The binder in this study covers a patch on a glutaredoxin family protein from a Spirochaetota bacterium. The patch centres on a helix rich in charged and polar side chains, and it spreads onto neighbouring strands that offer aromatic rings and an arginine. The binder is a nanobody, which meets this surface with its three CDR loops and part of its framework.

Target sequence: MIENITFTYRDGSHDAGNVTVYALSTCGHCKRALNFLDSNSVKYRFVYVDLLPSEEKNKLKDYLVQKSNMYVAFPFLVIDDNTFFTGFIEEEWRRMLKLEK

Starting nanobody: QVQLQESGGGLVQAGGSLRLSCAASGSILKNYVDDWDRQAPGKQRELVATIFTRGSTIYADSVKGRFTISRDNAKNTVYLQMNSLKPEDTAVYYCNAFDPESTSDDDTYWGQGTQVTVSS

Predicted starting complex, target first:
């Protein structure tokens, strides 16, 4: 986790752990993912990576690749700093977030 | 087909207020994620505010506490109330609507934009 990142925090009645979404402000899949979390009352935080200063953006990209050992594309889901998923697939997000079918 | 028309822009002195409107035809904005974006000449477009399908809102840090996005479903209109305006708020403001149930990334509809100019 990059300590200099200012996340937006969304409270919610469904606590699936430390849920973090890295997103792009112009990305439809990212908007779909954030709307999904909001609609299911998930407690989460997020950041629009494309709105970060270039230095912070580069450090964040490097951190996510190193931490996850994955190709990083957006939206990028992290739970409890140890569960990672690239892209938005509703069925997979429901499973990882322990949401009802 | 969704058509969006922005209005409410203009010239205002610093510290003043404006209310932007984004009227939609062809679809009900209640089922969309709606954004206000802005772009100043020579600068990149930036997100100003989002209202999600269930009404929760997100704001860019630069406008938090000064701007409020809202939606009036009876009028099929999304608003941006802009208070305590600063010269750096000068830009063309665009509304857009995104259908979160669409399987296509190009289902975002844009308005033509409305100019906001804040004089010192």
């Amino acid at each position: 986790m990059i300590e200099n990142i200012t996340f937006t925090y969304r409270d919610g009645s469904h606590d699936a752990g430390n849920v973090t979404v890295y997103a792009l402000s112009t990305c439809g899949h990212c908007k779909r993912a954030l709307n999904f979390l909001d609609s299911n009352s998930v407690k989460y935080r997020f950041v629009y990576v494309d709105l970060l200063p270039s230095e912070e953006k580069n450090k964040l990209k490097d951190y996510l690749v190193q931490k996850s050992n994955m190709y990083v594309a957006f939206p990028f889901l992290v739970i409890d700093d140890n569960t990672f998923f690239t892209g938005f697939i509703e069925e997979e997000w429901r499973r990882m977030l322990k949401l009802e079918k | 087909q969704v058509q969006l028309q922005e209005s409410g822009g203009g010239l205002v002195q610093a510290g003043g207020s404006l209310r932007l409107s984004c009227a939609a035809s062809g679809s009900i904005l209640k089922n969309y994620v709606d954004d206000w974006d802005r772009q100043a000449p020579g600068k990149q477009r930036e997100l100003v505010a989002t209202i999600f399908t269930r009404g929760s809102t997100i704001y860019a840090d630069s406008v938090k506490g000064r701007f409020t996005i809202s939606r009036d479903n009876a009028k099929n209109t999304v608003y941006l109330q802009m208070n305590s305006l600063k010269p750096e708020d000068t830009a063309v403001y665009y509304c857009n609507a995104f259908d979160p149930e669409s399987t296509s990334d190009d289902d975002t509809y844009w308005g033509q934009g409305t100019q906001v100019t804040v004089s010192s």

All structures and effects on binding described here are inferred by computation, not observed in an experiment. Residues are numbered sequentially along each chain, without an antibody numbering scheme. Mutations are always in the nanobody, and each variant is built from and compared with the current lead, initially the starting design.

## Variant 1: V33→I and S56→N

With V33→I in CDR1 and S56→N in CDR2, the nanobody ranks far lower, and both mutations are dropped. In the current lead, V33 rests against the target's N35, while S56 hydrogen bonds to the target's R10 and D38. Both replacements are larger, but the model cannot place this variant reliably, so there are no new contacts to show which change matters.

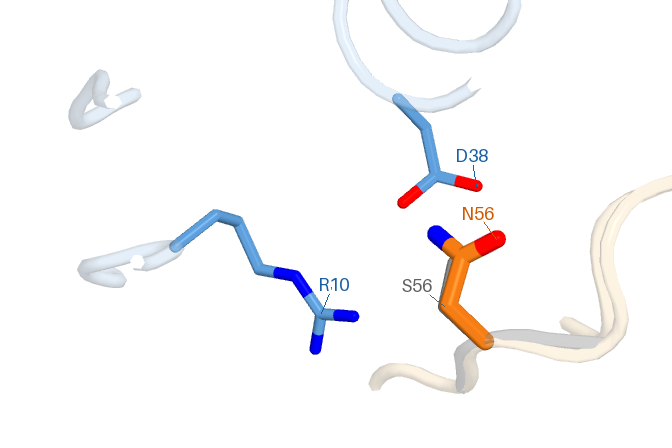
S56→N near target residues R10 and D38, with the variant overlaid on the earlier design's pose, the old side chain in gray, the new one in orange and target residues in blue. The close-ups each come from a single predicted structure, whose polar contacts are dashed; the discussion ignores those that don't recur across predictions.

## Variant 2: T57→F and D105→K

Combining T57→F in CDR2 with D105→K in CDR3 is predicted to weaken binding greatly, so the current lead stays. T57 bonds to the target's R10 through its backbone, and D105 hydrogen bonds to the target's H29. The variant's binding geometry is uncertain. Lysine may be unwelcome beside a helix that already carries positive charges, though the bulky phenylalanine could also contribute.

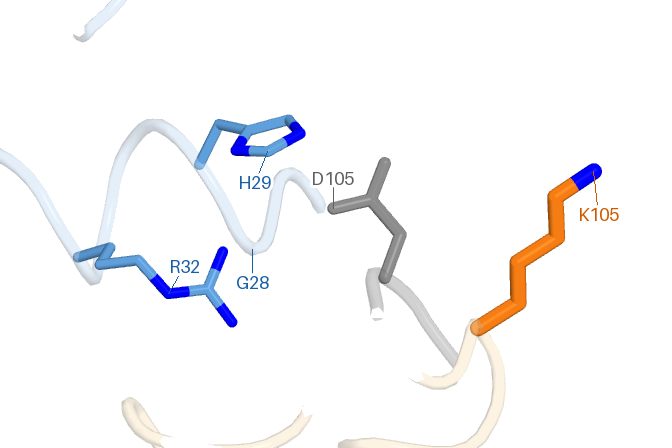
D105→K beside target residues G28, H29 and R32.

## Variant 3: F52→Y and S102→I

F52→Y in CDR2 and S102→I in CDR3 make the nanobody much less likely to bind, by the model, and are not kept. F52 lies against the target's L34 and N35, and the backbone of S102 bonds to the target's R32. No dependable complex emerges after the change. Tyrosine's hydroxyl might be hard to accommodate, or branched isoleucine might disturb the loop.

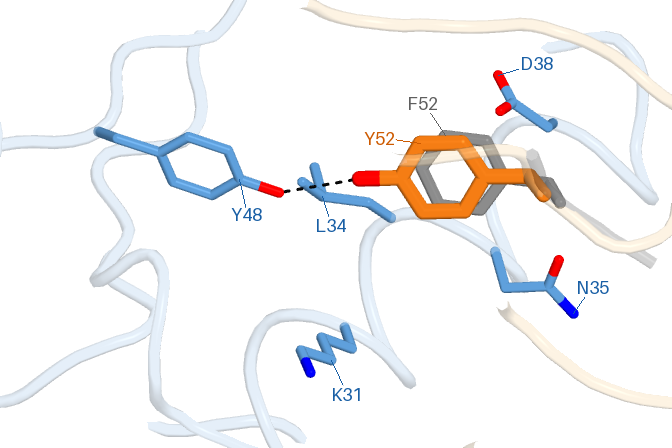
F52→Y among target residues K31, L34, N35, D38 and Y48.

## Variant 4: D35→K and F52→L

The pairing of D35→K in CDR1 and F52→L ranks far below the current lead. The nanobody's D35 forms a salt bridge with the target's K31, so lysine would replace an attraction with a likely repulsion. Leucine also gives up the flat ring that F52 presents to the helix. These remain inferences, since the variant has no trustworthy placement.

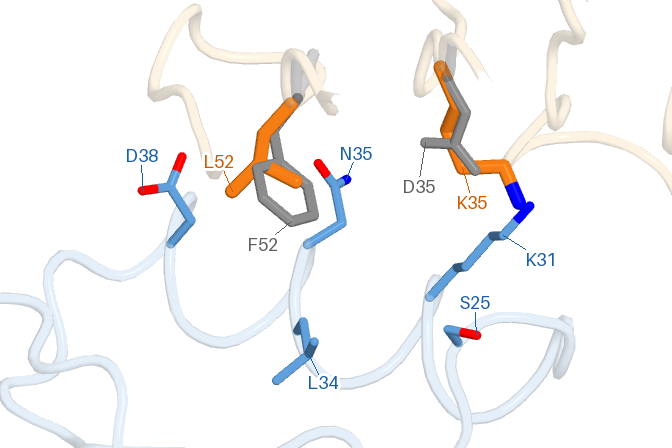
F52→L and D35→K, overlaid on the earlier pose, with target residues including K31, L34 and N35.

## Variant 5: V33→Y and D105→L

Together, V33→Y and D105→L are predicted to impair binding severely, and neither is retained. Tyrosine needs much more room than V33 occupies beside the target's N35, and a leucine side chain cannot reproduce the hydrogen bond from D105 to the target's H29. Either could explain why the model finds no clear fit.

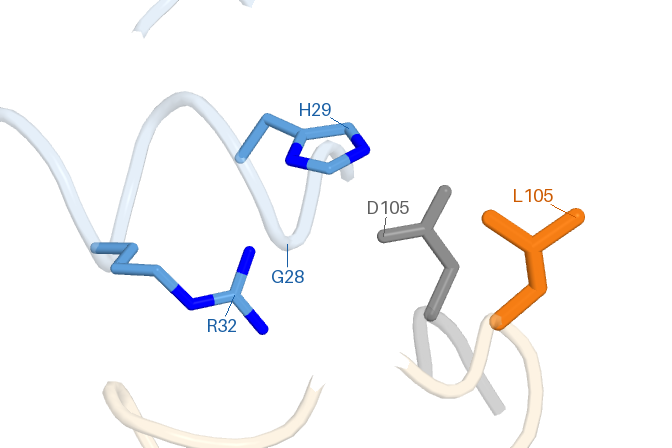
D105→L, overlaid on the earlier pose, near target residues G28, H29 and R32.

## Variant 6: F52→Y and N96→G

F52→Y returns, now with N96→G in CDR3, and the variant ranks far lower. N96 only grazes the target's K31, although glycine could loosen the base of its loop. The new contacts cannot be read with confidence. Two poor results with different partners cast suspicion on tyrosine at position 52, without isolating it.

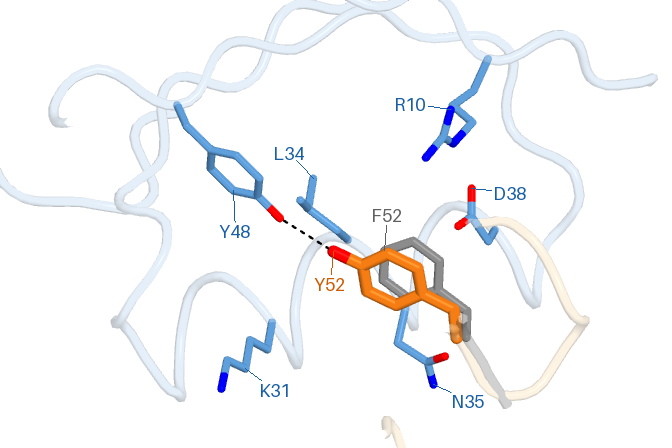
F52→Y with surrounding target residues, including L34, N35 and D38.

## Variant 7: R54→V and S56→L

Two CDR2 mutations, R54→V and S56→L, are predicted to weaken binding sharply, leaving the starting design in place. R54 brushes the target's D38 and S39, and S56 supplies hydrogen bonds nearby. The model is unsure where the variant sits. Plausibly, hydrocarbon side chains suit this polar end of the helix poorly, because they shield it from water without offering hydrogen bonds in return.

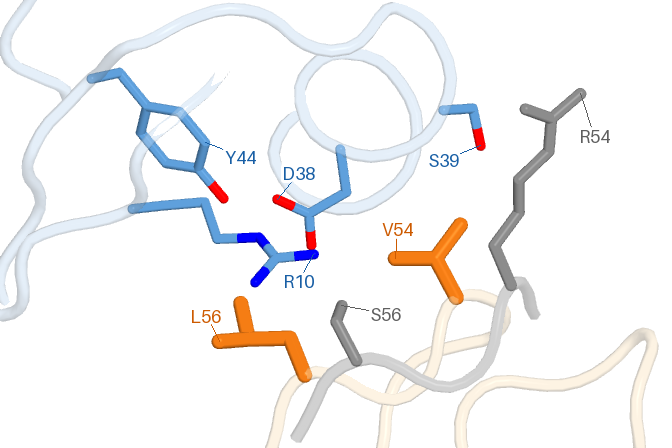
S56→L and R54→V near target residues R10, D38, S39 and Y44.

## Variant 8: R54→K and P100→V

With R54→K in CDR2 and P100→V in CDR3, the nanobody ranks far higher and becomes the current lead. Where arginine made only glancing contact, K54 settles against the target's S39 and hydrogen bonds to its backbone. The nanobody's F52 also gains contact with the target's D38. V100 preserves the backbone hydrogen bond that proline made to the target's R32.

Lysine's compact charged tip may suit the end of the helix, where backbone carbonyls tend to be exposed. Removing proline could also let CDR3 adjust its shape, so the credit belongs to the pair.

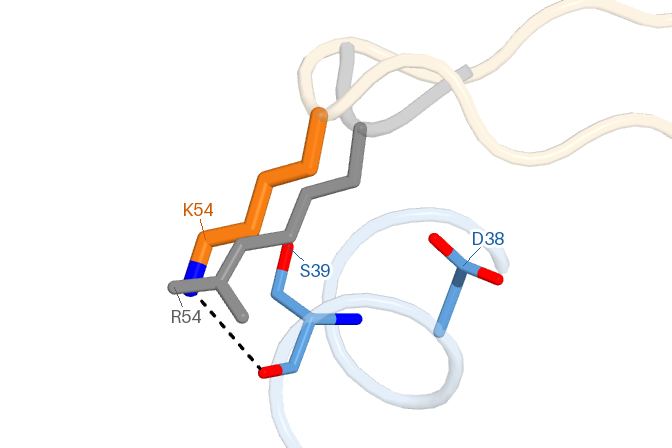
R54→K beside target residues D38 and S39.

## Variant 9: S56→D and D106→G

Adding S56→D and the CDR3 mutation D106→G is predicted to impair binding greatly, and both are discarded. In the current lead, S56 hydrogen bonds to the target's D38. D56 still touches that residue, but now brings two negative charges together. The nanobody also loses the contact from F52 to the target's D38 and a hydrogen bond from N96 to the target's K31. Repulsion is a likely cause, though G106 also gives up faint contact with the target's T26 and G28.

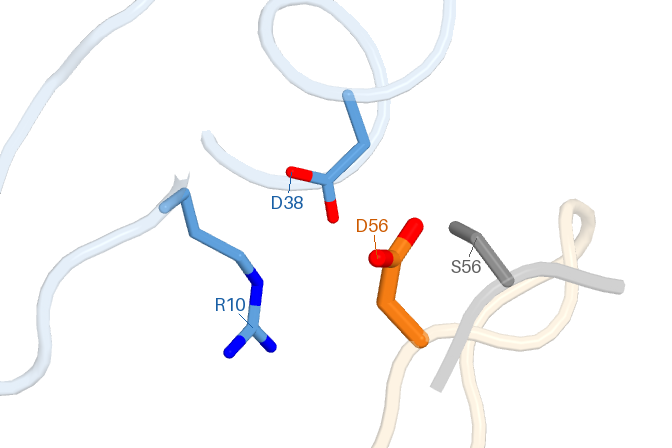
S56→D near target residues R10 and D38.

## Variant 10: S56→T and F98→G

By the model, a nanobody carrying S56→T and the CDR3 mutation F98→G is far less likely to bind. F98 in the current lead spreads across the target's G28, K31 and R32, where a ring can cover the small glycine and the hydrocarbon stems of the basic residues. G98 has no side chain to do this. Threonine keeps a hydroxyl but adds a branch, and without a reliable complex its share is unknown.

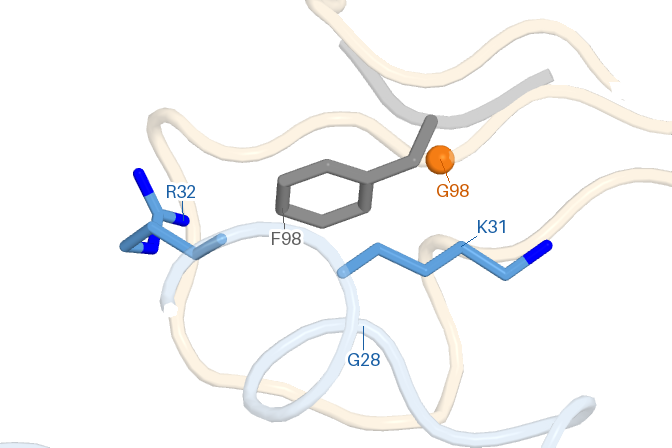
F98→G, overlaid on the earlier pose, with target residues G28, K31 and R32.

## Variant 11: F52→I and T53→S

Changing adjacent CDR2 residues, F52→I and T53→S, gives a much lower ranking, so the current lead holds. F52 covers the target's L34, N35 and D38, while T53 holds the target's N35 through both backbone and side-chain hydrogen bonds. The variant's placement is unresolved. Serine could in principle keep those bonds, but both mutations remove packing surface, which may loosen the fit.

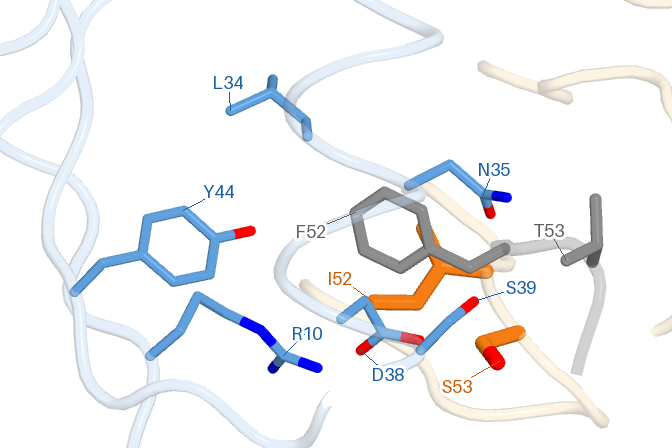
F52→I and T53→S, overlaid on the earlier pose, with target residues including L34, N35 and D38.

## Variant 12: D35→S and F52→M

D35→S with F52→M ranks about level with the current lead, which is retained. S35 loses the salt bridge to the target's K31 and makes no lasting contact. M52 still lies against the target's L34 and N35, though no longer D38. Flexible methionine may follow the helix surface well enough to stand in for the ring, and the salt bridge appears dispensable in this combination.

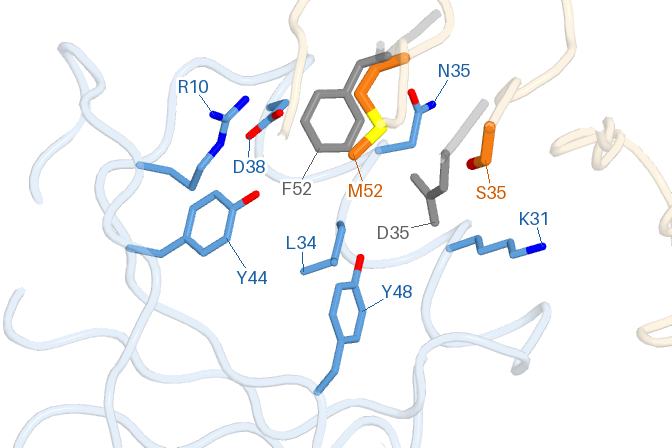
F52→M and D35→S with target residues including K31, L34, N35 and D38.

## Variant 13: F52→D and I58→W

F52→D and I58→W, both in CDR2, are predicted to weaken binding substantially and are set aside. In the current lead, I58 sits on the target's strands, touching T8, R10 and F46. Tryptophan may be too large there, and D52 would swap a nonpolar ring for a negative charge near the target's D38. The model offers no credible arrangement to distinguish these explanations.

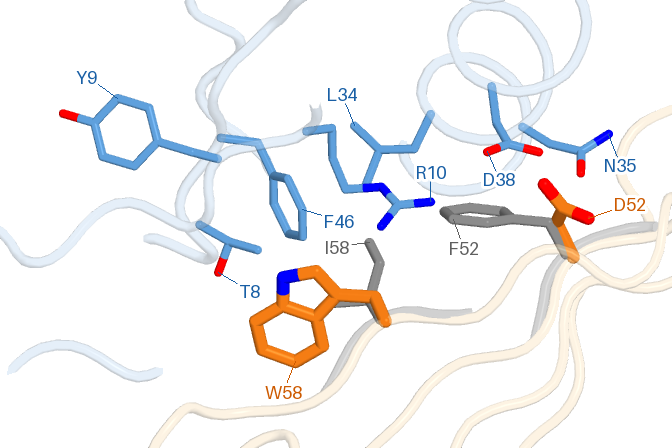
F52→D and I58→W, overlaid on the earlier pose, with target residues including R10, L34, D38 and F46.

## Variant 14: S56→N and T103→S

S56→N, this time with T103→S in CDR3, is predicted to improve binding, and both mutations enter the current lead. N56 keeps serine's hydrogen bond to the target's D38 and also nestles against that residue. Position 103 has no persistent target contact before or after.

The contacts point to the longer, neutral amide as a good partner for aspartate, although S103 could act indirectly. The result also suggests that V33→I was the greater burden in variant 1, bearing in mind that the background has changed.

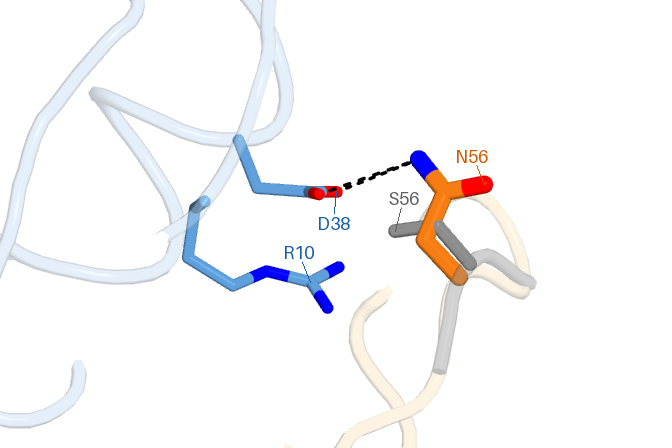
S56→N beside target residues R10 and D38.

## Variant 15: I58→E and S102→Y

The variant with I58→E and S102→Y ranks far lower and is not carried forward. I58 in the current lead contacts the target's R10 and F46. Glutamate might look like a partner for that arginine, but it would also put a charge against an aromatic ring. Tyrosine could meanwhile disrupt the backbone bond from position 102 to the target's R32. The predicted complex is too uncertain to check either idea.

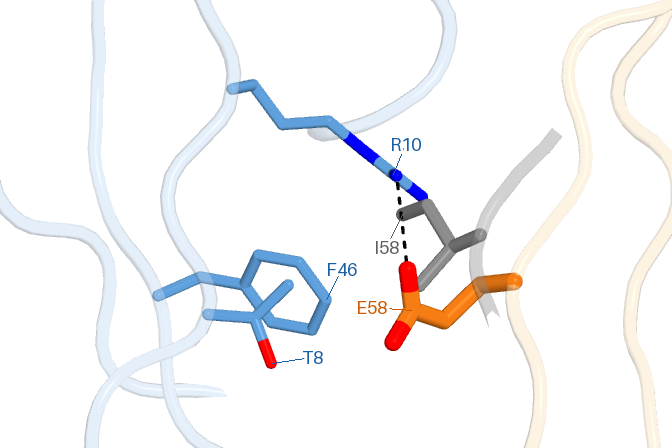
I58→E near target residues T8, R10 and F46.

## Variant 16: N31→D and V33→I

Two CDR1 mutations, N31→D and V33→I, leave the nanobody much less likely to bind, by the model, and the current lead stands. The nanobody's position 31 makes no stable contact in either form. I33 retains valine's contact with the target's N35 and also reaches the target's K31, so the contacts do not explain the drop. Still, every variant that enlarges V33 fares poorly, which hints at limited room.

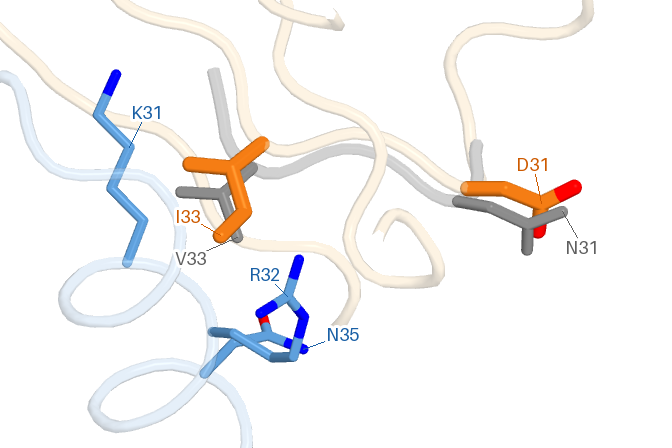
V33→I and N31→D with target residues K31, R32 and N35.

## Variant 17: F98→L and S104→Y

In CDR3, F98→L and S104→Y are predicted to weaken binding, and neither is adopted. L98 touches the target's G28, K31 and R32, as phenylalanine did. Position 104 goes from skimming the target's R32 to making a backbone hydrogen bond with it, and the nanobody's D99 gains a similar bond.

CDR2 changes too: F52 loses the target's D38, K54 loses its bond to the target's S39, and I58 trades the target's R10 for Y48. Gains in one loop may have come at the cost of another loop's fit.

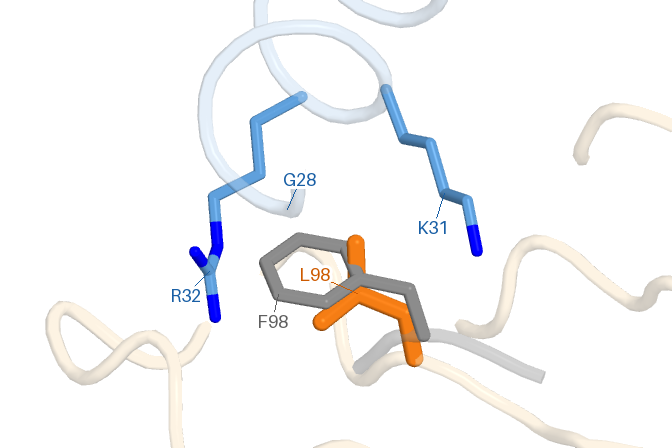
F98→L against target residues G28, K31 and R32.

## The resulting design

The best design overall is variant 14, which carries R54→K, S56→N, P100→V and T103→S. It ranks far higher than the starting nanobody, and its interface is predicted with confidence.

Final nanobody: QVQLQESGGGLVQAGGSLRLSCAASGSILKNYVDDWDRQAPGKQRELVATIFTKGNTIYADSVKGRFTISRDNAKNTVYLQMNSLKPEDTAVYYCNAFDVESSSDDDTYWGQGTQVTVSS

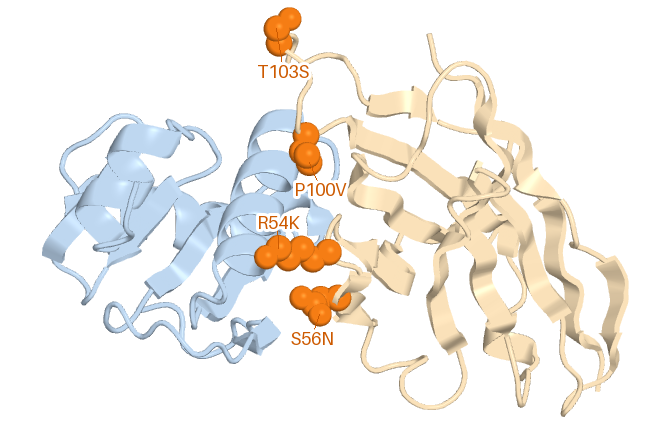
The whole final complex, with the target in pale blue, the nanobody in pale orange and the side chains that differ from the start as orange spheres.

## What this target wants

The predictions favor a CDR2 that combines nonpolar packing with hydrogen bond donors. Phenylalanine at 52 covers the target's helix, with methionine a possible substitute, and T53 bonds to the target's N35. Lysine at 54 reaches the backbone of the target's S39, neutral asparagine at 56 pairs with the target's D38, and isoleucine at 58 rests on the target's R10 and F46.

At the basic end of the helix, the favored design lays F98 across the target's G28, K31 and R32. The backbones of V100 and S102 bond to that arginine, and D105 engages both it and the target's H29. The nanobody's D35 and N96 meet the target's K31, although the salt bridge from D35 seems optional, and compact V33 sits beside the target's N35. In the framework, R45 forms a salt bridge with the target's D50 and L47 touches the target's Y48, but no variant tests them.

The predictions argue against placing acids near the target's D38, lysine at nanobody positions 35 or 105, or purely nonpolar side chains at 54 and 56. They also disfavor enlarging V33, shrinking F98, putting tyrosine or a branched aliphatic residue at 52, and adding charge or bulk at 58. Because every variant changes two residues, each of these preferences is an inference from paired mutations.